# A nanobody against a bacterial MarR family regulator

Target, a MarR family transcriptional regulator (possibly one domain of it): MDLADRARGFLILHESADFCDDCLGKALGITAEQARTIVEGLAKSPAILRDRWTCKSCRQHTMVTRAVPNATFALGRRSRNRLGRTA

Starting binder, a 118-residue nanobody (VHH): QVQLQESGGGLVQAGGSLRLSCAASGYTSSDSSMGWYRQAPGKEREFVAAIIAANVTDYADSVKGRFTISRDNAKNTVYLQMNSLKPEDTAVYYCAAVVLTLSIVRYWGQGTQVTVSS

Folding the sequences together gives this model.
Amino acid sequence: MDLADRARGFLILHESADFCDDCLGKALGITAEQARTIVEGLAKSPAILRDRWTCKSCRQHTMVTRAVPNATFALGRRSRNRLGRTA
Amino acid sequence: QVQLQESGGGLVQAGGSLRLSCAASGYTSSDSSMGWYRQAPGKEREFVAAIIAANVTDYADSVKGRFTISRDNAKNTVYLQMNSLKPEDTAVYYCAAVVLTLSIVRYWGQGTQVTVSS
């Protein structure tokens, strides 16, 4: 089981919740730099969204990552994803 | 075919405990991330707890210290031990799984009712 699989599983189970690299790293037992490298790779998929927003865990406004449900809707939901966000 | 079956729900008085089980078939649970969600009447489904690959756990703030997620890979089963239950924990509890090799879609169980009376 590699770290990318762990990160993907975490994000999908927390779908629609945004996590910064530091909080994701803490949740997975890895460094923020390792987490950043992994999620930058994952974000090449339309199922993973990465942009600036508020982290669910620490509340800081920074680069965050979230999984979107159902890959078929990922493209349409990317164009609308800001409307569904709450603090 | 991935299938998830929850059990262990029921009626319990506030302060009591329940253990939920989620039996998985159609994949090996050690190769998955699994979690529990709940939905109370009139509310959106919310995250409760997760156990990801390598047994890393995570919890919603509202259940930390009261609920414990665990996994028995020999039985292909994930558990949610719920202690110090409160009326606001009343909900249908759903098991979910992400099978890591081919799927980015969560698979869902059918749910088990937990009712906590005051």

## The site

The nanobody sits mainly against the target's N-terminal helix, which presents hydrophobic Phe10, Ile12 and Leu13 between Asp5 and Arg6 at one end and His14 at the other. Target Glu15 follows in a loop. All three CDRs and part of the framework make contact.

Nothing here is measured: structures and outcomes alike are computed predictions. Numbering is sequential along each chain, not an antibody scheme. Substitutions are always in the binder, and each design is built on and compared with the baseline, the best design so far, initially the starting nanobody.

## Around target Leu13 and Phe10

Design 1 combines G35D and R106E. Binder Gly35 grazes target Leu13, while Arg106 packs on target Ile12, Leu13 and Glu15 and forms a salt bridge with the last. Predicted binding suffers, and the model finds no reliable pose. Glu106 probably repels Glu15, and Asp35 would put a charge beside a hydrophobic side chain.

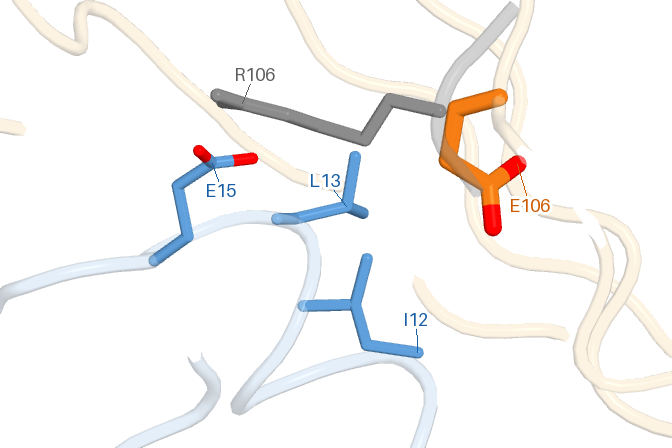
R106E (old side chain gray, new orange) near target Ile12, Leu13 and Glu15 (blue), overlaid on the earlier pose. Here and below, any dashes link polar atoms that lie close in one sampled model; some don't hold up in repeat predictions, and the text doesn't count them.

Design 2 carries S33R and A96L. Binder Ser33 rests on target Gly9 and Leu13, and Ala96 just reaches Leu13. The pair compromises predicted affinity, leaving the placement uncertain. Arginine may be repelled by target Arg6, or the larger side chains may crowd the helix.

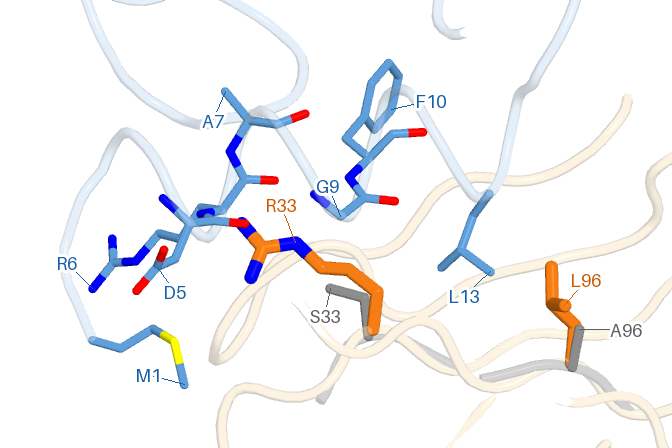
S33R and A96L near target Arg6, Gly9 and Leu13, overlaid on the earlier pose.

Design 3 makes M34Y and I52E. Binder Met34 has marginal contact with target Leu13, and Ile52 lies against target Phe10. Predicted binding after these substitutions is weaker, with no dependable pose. A carboxylate is likely a poor partner for the phenyl ring, though Tyr34 may contribute.

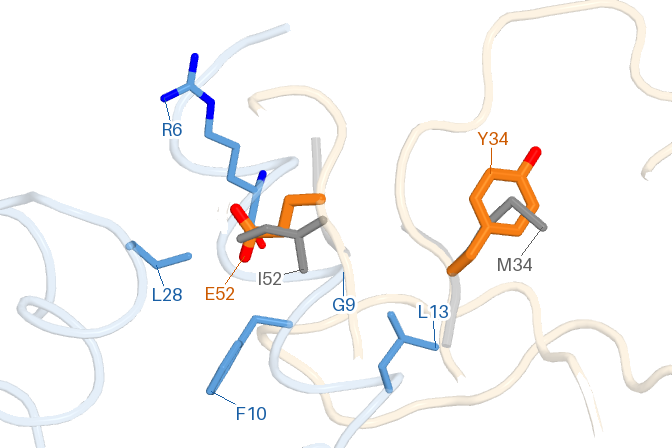
I52E and M34Y near target Phe10 and Leu13, overlaid on the earlier pose.

Design 4 pairs D58L with L100P. Binder Asp58 packs on target Phe10 and His14 and hydrogen-bonds to the histidine, while Leu100 touches target Met1 and Asp5. With both changes, the complex is expected to be less stable, and its arrangement is unresolved. Leucine cannot supply that hydrogen bond, and proline may distort CDR3.

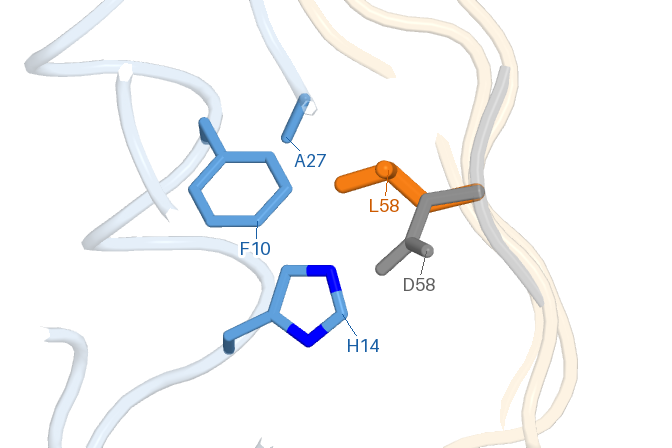
D58L near target Phe10, His14 and Ala27, overlaid on the earlier pose.

## CDR1 and CDR3 along the helix

Design 5 introduces S33L and V98I, where binder Ser33 meets target Gly9 and Leu13 and Val98 meets target Ile12 and Leu13. With these in place, predicted binding is about the same as for the baseline, which is kept. Leu33 additionally reaches target Met1, and Ile98 reaches Gly9. There seems to be room for larger aliphatic groups, but little reward.

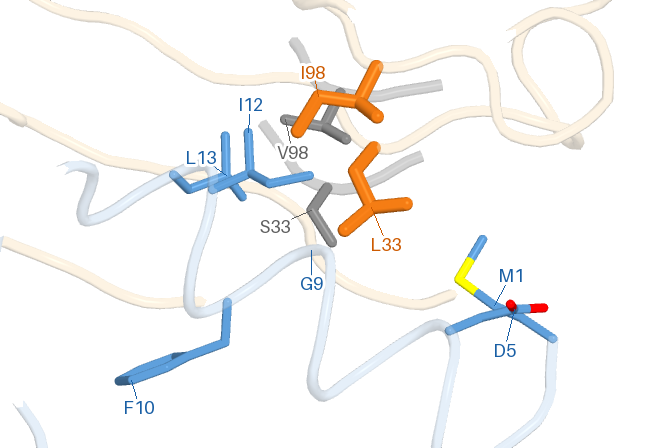
S33L and V98I with target Met1, Gly9, Ile12 and Leu13.

Design 6 has S33G and L100S, trimming binder Ser33 from target Gly9 and Leu13, and Leu100 from target Met1 and Asp5. Modelled binding suffers, and no trustworthy pose emerges. Glycine may loosen CDR1 and leave the helix less covered, but the two effects cannot be separated.

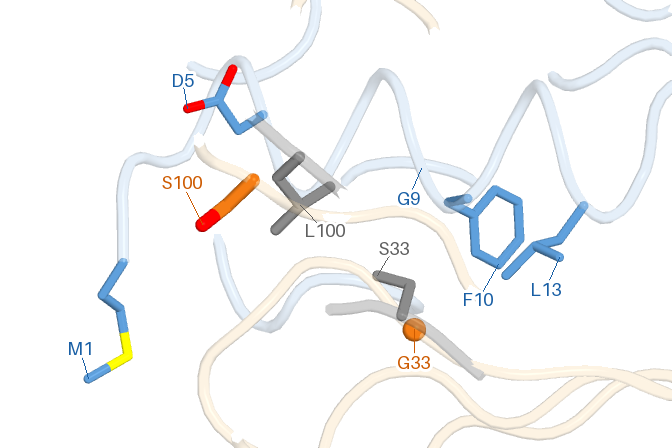
L100S and S33G near target Met1, Asp5, Gly9 and Leu13.

Design 7 combines L100D and R106K. Binder Leu100 lies on target Met1 and Asp5, and Arg106 spans target Ile12, Leu13 and Glu15. The substitutions greatly boost predicted affinity, and both enter the baseline. Asp100 has no persistent target contact. Lys106 keeps the Glu15 salt bridge, packs on Ile12 and hydrogen-bonds to its backbone. Elsewhere in the binder, Tyr37 now packs on Glu15, Arg45 forms a salt bridge with it, and Thr101 hydrogen-bonds to Asp5. CDR3 may have settled into a better fit, though neither substitution can be credited alone.

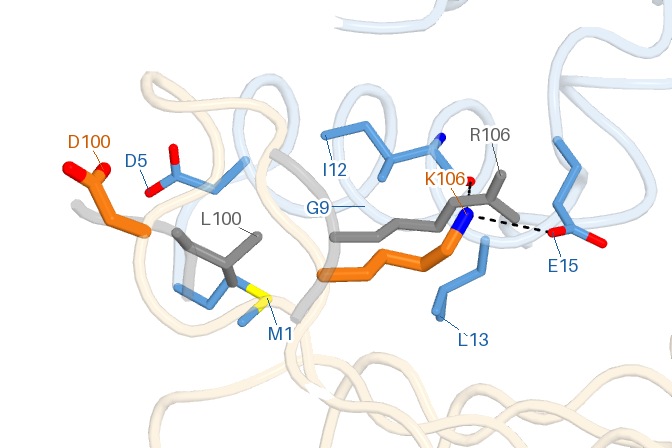
R106K and L100D with target Met1, Asp5, Ile12 and Glu15.

Design 8 makes S32A and T101S. Binder Ser32 brushes target Met1, while Thr101 packs on and hydrogen-bonds to target Asp5 and Arg8. Binding after this pair is predicted to be weaker. Ala32 still brushes Met1, but Ser101 has no lasting contact, and binder Tyr37 and Arg45 lose their hold on target Glu15. Serine retains the hydroxyl, so threonine's methyl group may help position it.

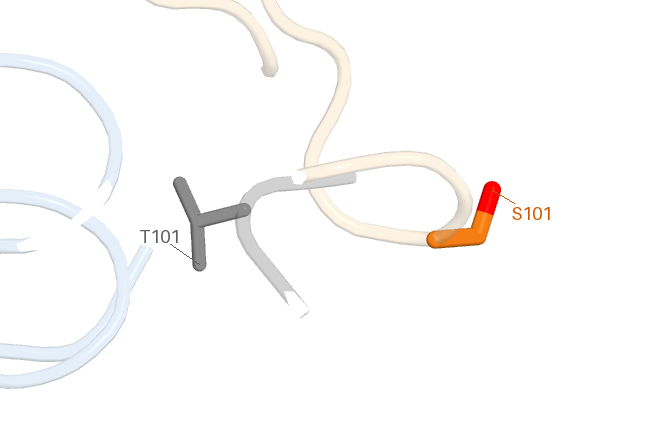
T101S, with the old binder overlaid on the new pose and no target residue near enough to draw.

## The hydrophobic face and its charged edges

Design 9 carries I52V, V98L and L102I. Binder Ile52 packs on target Arg6 and Phe10, Val98 on target Ile12 and Leu13, and Leu102 on target Arg8. With all three, the modelled complex is far less stable and has no convincing pose. Each swap preserves hydrophobicity, which suggests that length and branching matter somewhere among them.

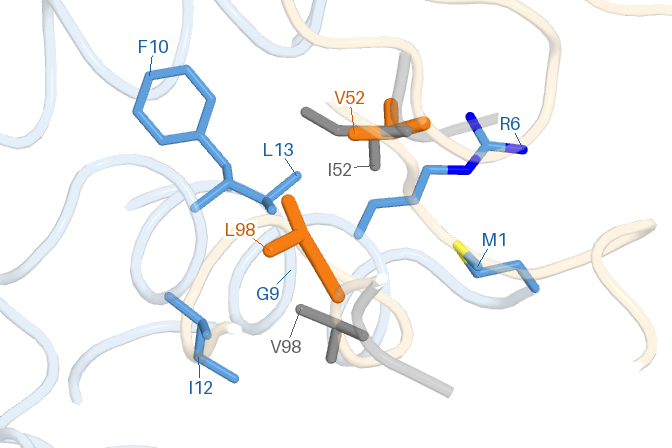
I52V and V98L near target Arg6, Phe10, Ile12 and Leu13, overlaid on the earlier pose.

Design 10 pairs S32V with K106Y. Binder Ser32 skims target Met1, and Lys106 bonds to the target's Ile12 backbone and Glu15 carboxylate. With these substitutions, predicted binding is much weaker than for the baseline, and the binder cannot be placed reliably. Losing the positive charge beside Glu15 is the likeliest cause.

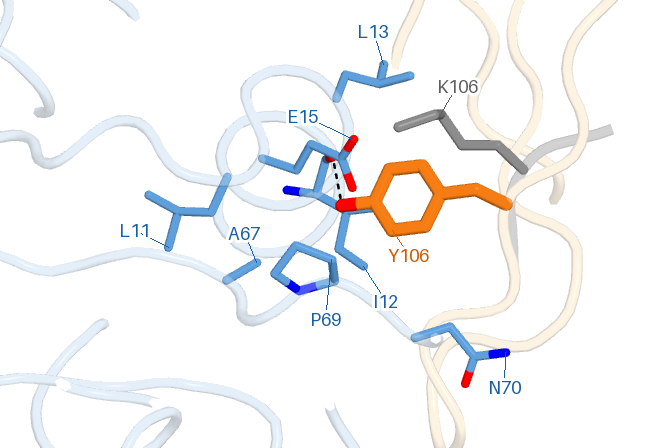
K106Y near target Ile12, Leu13, Glu15 and Asn70.

Design 11 makes T101L, S103I and V105I. Binder Thr101 bonds to target Asp5 and Arg8, while Ser103 and Val105 lightly touch target Asn70. Predicted binding suffers badly, with no settled pose. Leucine cannot reproduce threonine's side-chain hydrogen bonding, and the added bulk may suit these polar partners poorly.

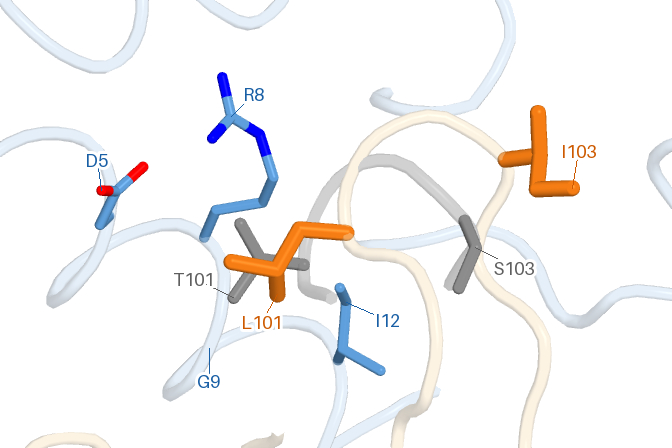
T101L and S103I near target Asp5, Arg8, Gly9 and Ile12.

Design 12 combines S33E, G35A and K106V. In this baseline, binder Ser33 only grazes target Met1, Gly9 and Leu13, Gly35 grazes Leu13, and Lys106 engages target Ile12 and Glu15. The set severely compromises predicted affinity and leaves the pose undetermined. Valine cannot form the salt bridge, and Glu33 may be repelled by target Asp5.

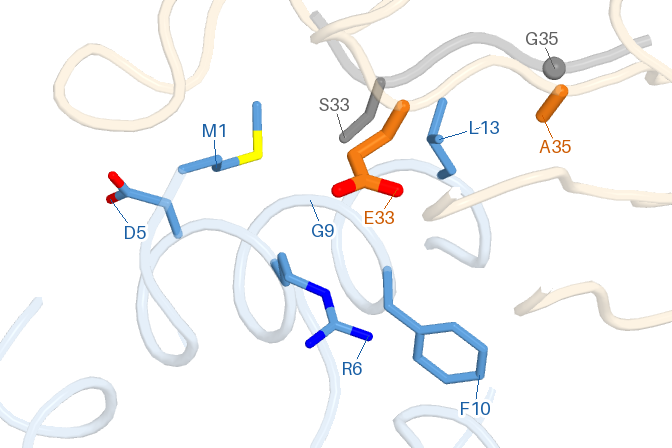
S33E and G35A near target Asp5, Gly9 and Leu13.

Design 13 has T101S and S103R. Binder Thr101 holds target Asp5 and Arg8, and Ser103 is at the fringe of target Asn70. Predicted binding afterwards is much weaker, without a credible pose. Ser101 also appears in design 8, pointing again to a need for threonine, although Arg103 may add repulsion from Arg8.

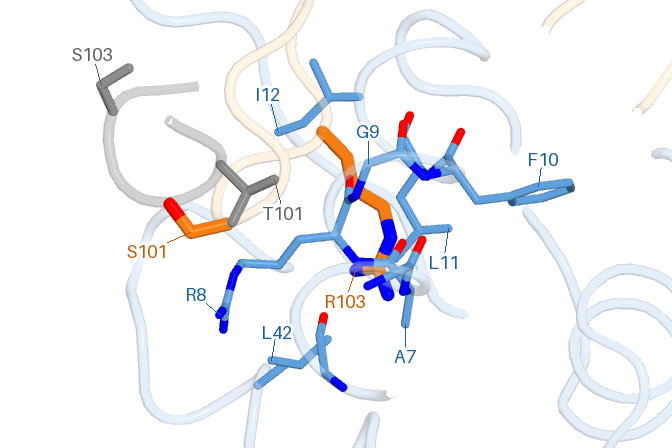
S103R and T101S near target Arg6, Arg8 and Ile12, overlaid on the earlier pose.

## The three CDRs and the patch beside target Ile12

Design 14 introduces S33Y, M34F and I104L. Binder Ser33 makes light contact with target Met1, Gly9 and Leu13, Met34 skims Leu13, and Ile104 packs on target Ile12, Ala47 and Phe73. Once the binder acquires all three, the complex is predicted to be far more stable, and this becomes the baseline. Tyr33 hydrogen-bonds to target Asp5 and packs on Asp5, Arg6 and Gly9. Phe34 and Leu104 keep their predecessors' contacts, and binder Ala50 now packs on Leu13. Gly9 plausibly leaves room for a flat ring whose hydroxyl reaches Asp5, but the contribution of Tyr33 is not isolated.

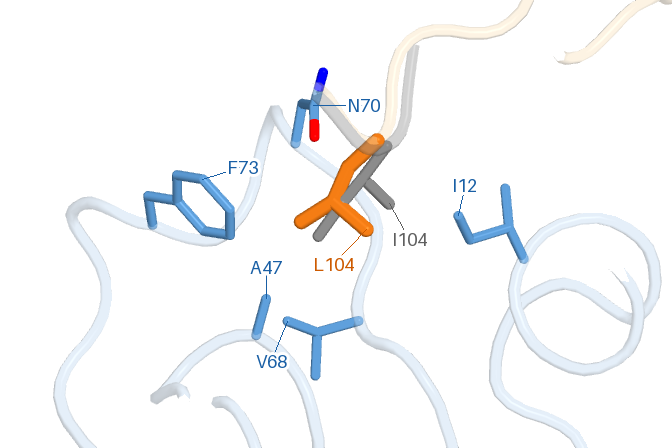
I104L with target Ile12, Ala47, Asn70 and Phe73.

Design 15 makes A53L and A54G. Binder Ala53 just touches target Arg6, and Ala54 has no consistent contact. With these in place, predicted binding is far weaker than for the baseline, and the pose is uncertain. Such sparse contacts do not explain the loss; crowding or a looser CDR2 is possible.

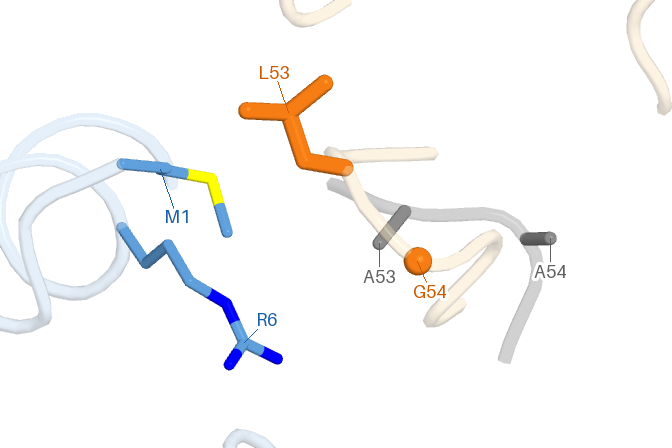
A53L and A54G near target Met1 and Arg6.

Design 16 pairs I52L with D100F. Binder Ile52 rests on target Arg6 and Phe10, while Asp100 makes no regular contact. Modelled binding suffers heavily, with no reliable placement. Leucine's different branching may spoil the fit on Phe10, or Phe100 may disturb the shape of CDR3.

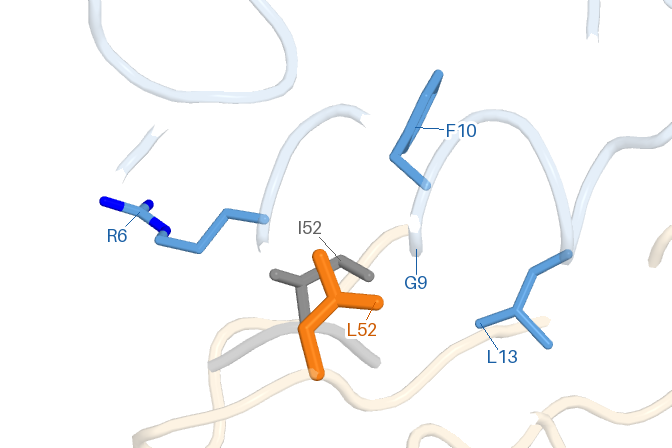
I52L near target Arg6, Gly9, Phe10 and Leu13.

Design 17 carries Y33S, A53L and T101R. Binder Tyr33 covers target Asp5, Arg6 and Gly9, Ala53 brushes Arg6, and Thr101 bonds to target Asp5 and Arg8. The combination sharply compromises predicted affinity, and no clear pose remains. Both side chains that hydrogen-bond to Asp5 are replaced, a plausible cause, and Arg101 may also repel Arg8.

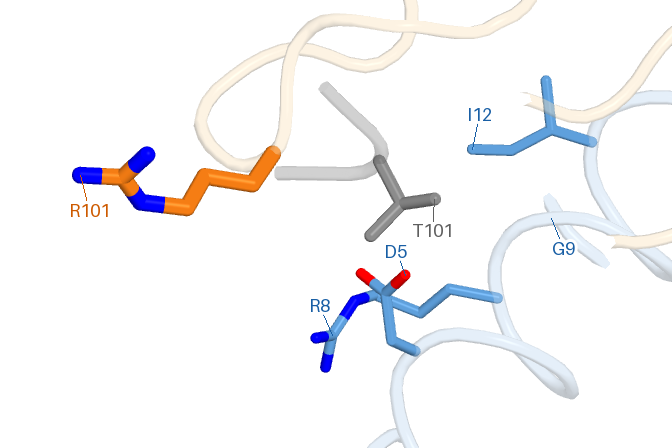
T101R near target Asp5, Arg8, Gly9 and Ile12, overlaid on the earlier pose.

Design 18 combines A54G and L104T. Binder Ala54 has no stable target contact, whereas Leu104 packs on target Ile12, Ala47 and Phe73. Predicted binding after these substitutions is far weaker. Gly54 stays out of contact, and Thr104 retains only Ile12. Binder Val98 loses Ile12, while Ala53 gains packing on target Met1 and Arg6. Threonine is probably too short and polar for this patch, though A54G, shared with design 15, may also be costly.

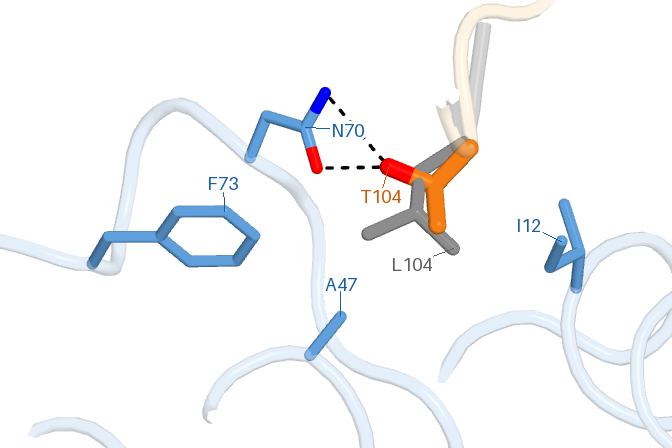
L104T with target Ile12, Ala47, Asn70 and Phe73.

## The resulting complex

The best is design 14, which carries S33Y, M34F, L100D, I104L and R106K. It is predicted to bind far better than the starting nanobody, with a confidently modelled interface.

Final sequence: QVQLQESGGGLVQAGGSLRLSCAASGYTSSDSYFGWYRQAPGKEREFVAAIIAANVTDYADSVKGRFTISRDNAKNTVYLQMNSLKPEDTAVYYCAAVVDTLSLVKYWGQGTQVTVSS

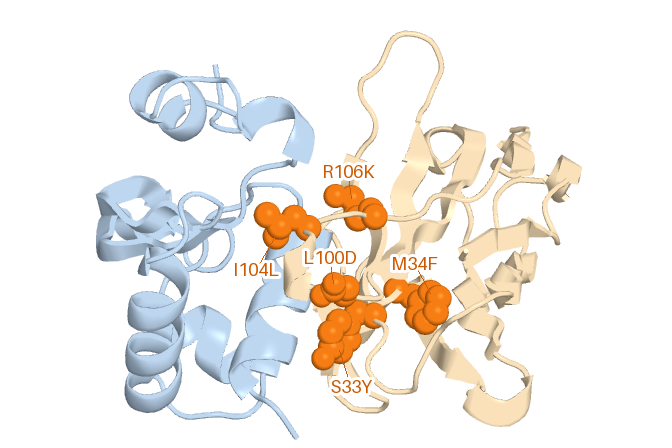
The final complex, with the target pale blue, the binder pale orange and side chains that differ from the start as orange spheres.

## What the target wants

The predictions favor close hydrophobic packing along the target helix, with polar anchors at both ends. Since substitutions always come in groups, preferences at single positions are inferences.

In the middle, binder Ile52 covers target Phe10, Val98 covers Ile12 and Leu13, and an isoleucine or leucine at 104 spans Ile12, Ala47 and Phe73. At the helix's start, the predictions favor binder Tyr33 over target Gly9 and Thr101 against Arg8, both hydrogen-bonding to Asp5. At its end, they favor binder Asp58 against target His14 and a positive side chain at 106, lysine in the best design, joining framework Arg45 at target Glu15. Binder Tyr37 bonds to the target's Leu13 backbone, and Asp100 is worth keeping despite its lack of steady contact.

The predictions argue against a neutral or acidic residue at binder position 106, a charge at 33, a small polar residue at 104, and added bulk at 35 or 53. Even conservative replacements of Ile52 or Thr101 appear only in designs with weaker predicted binding.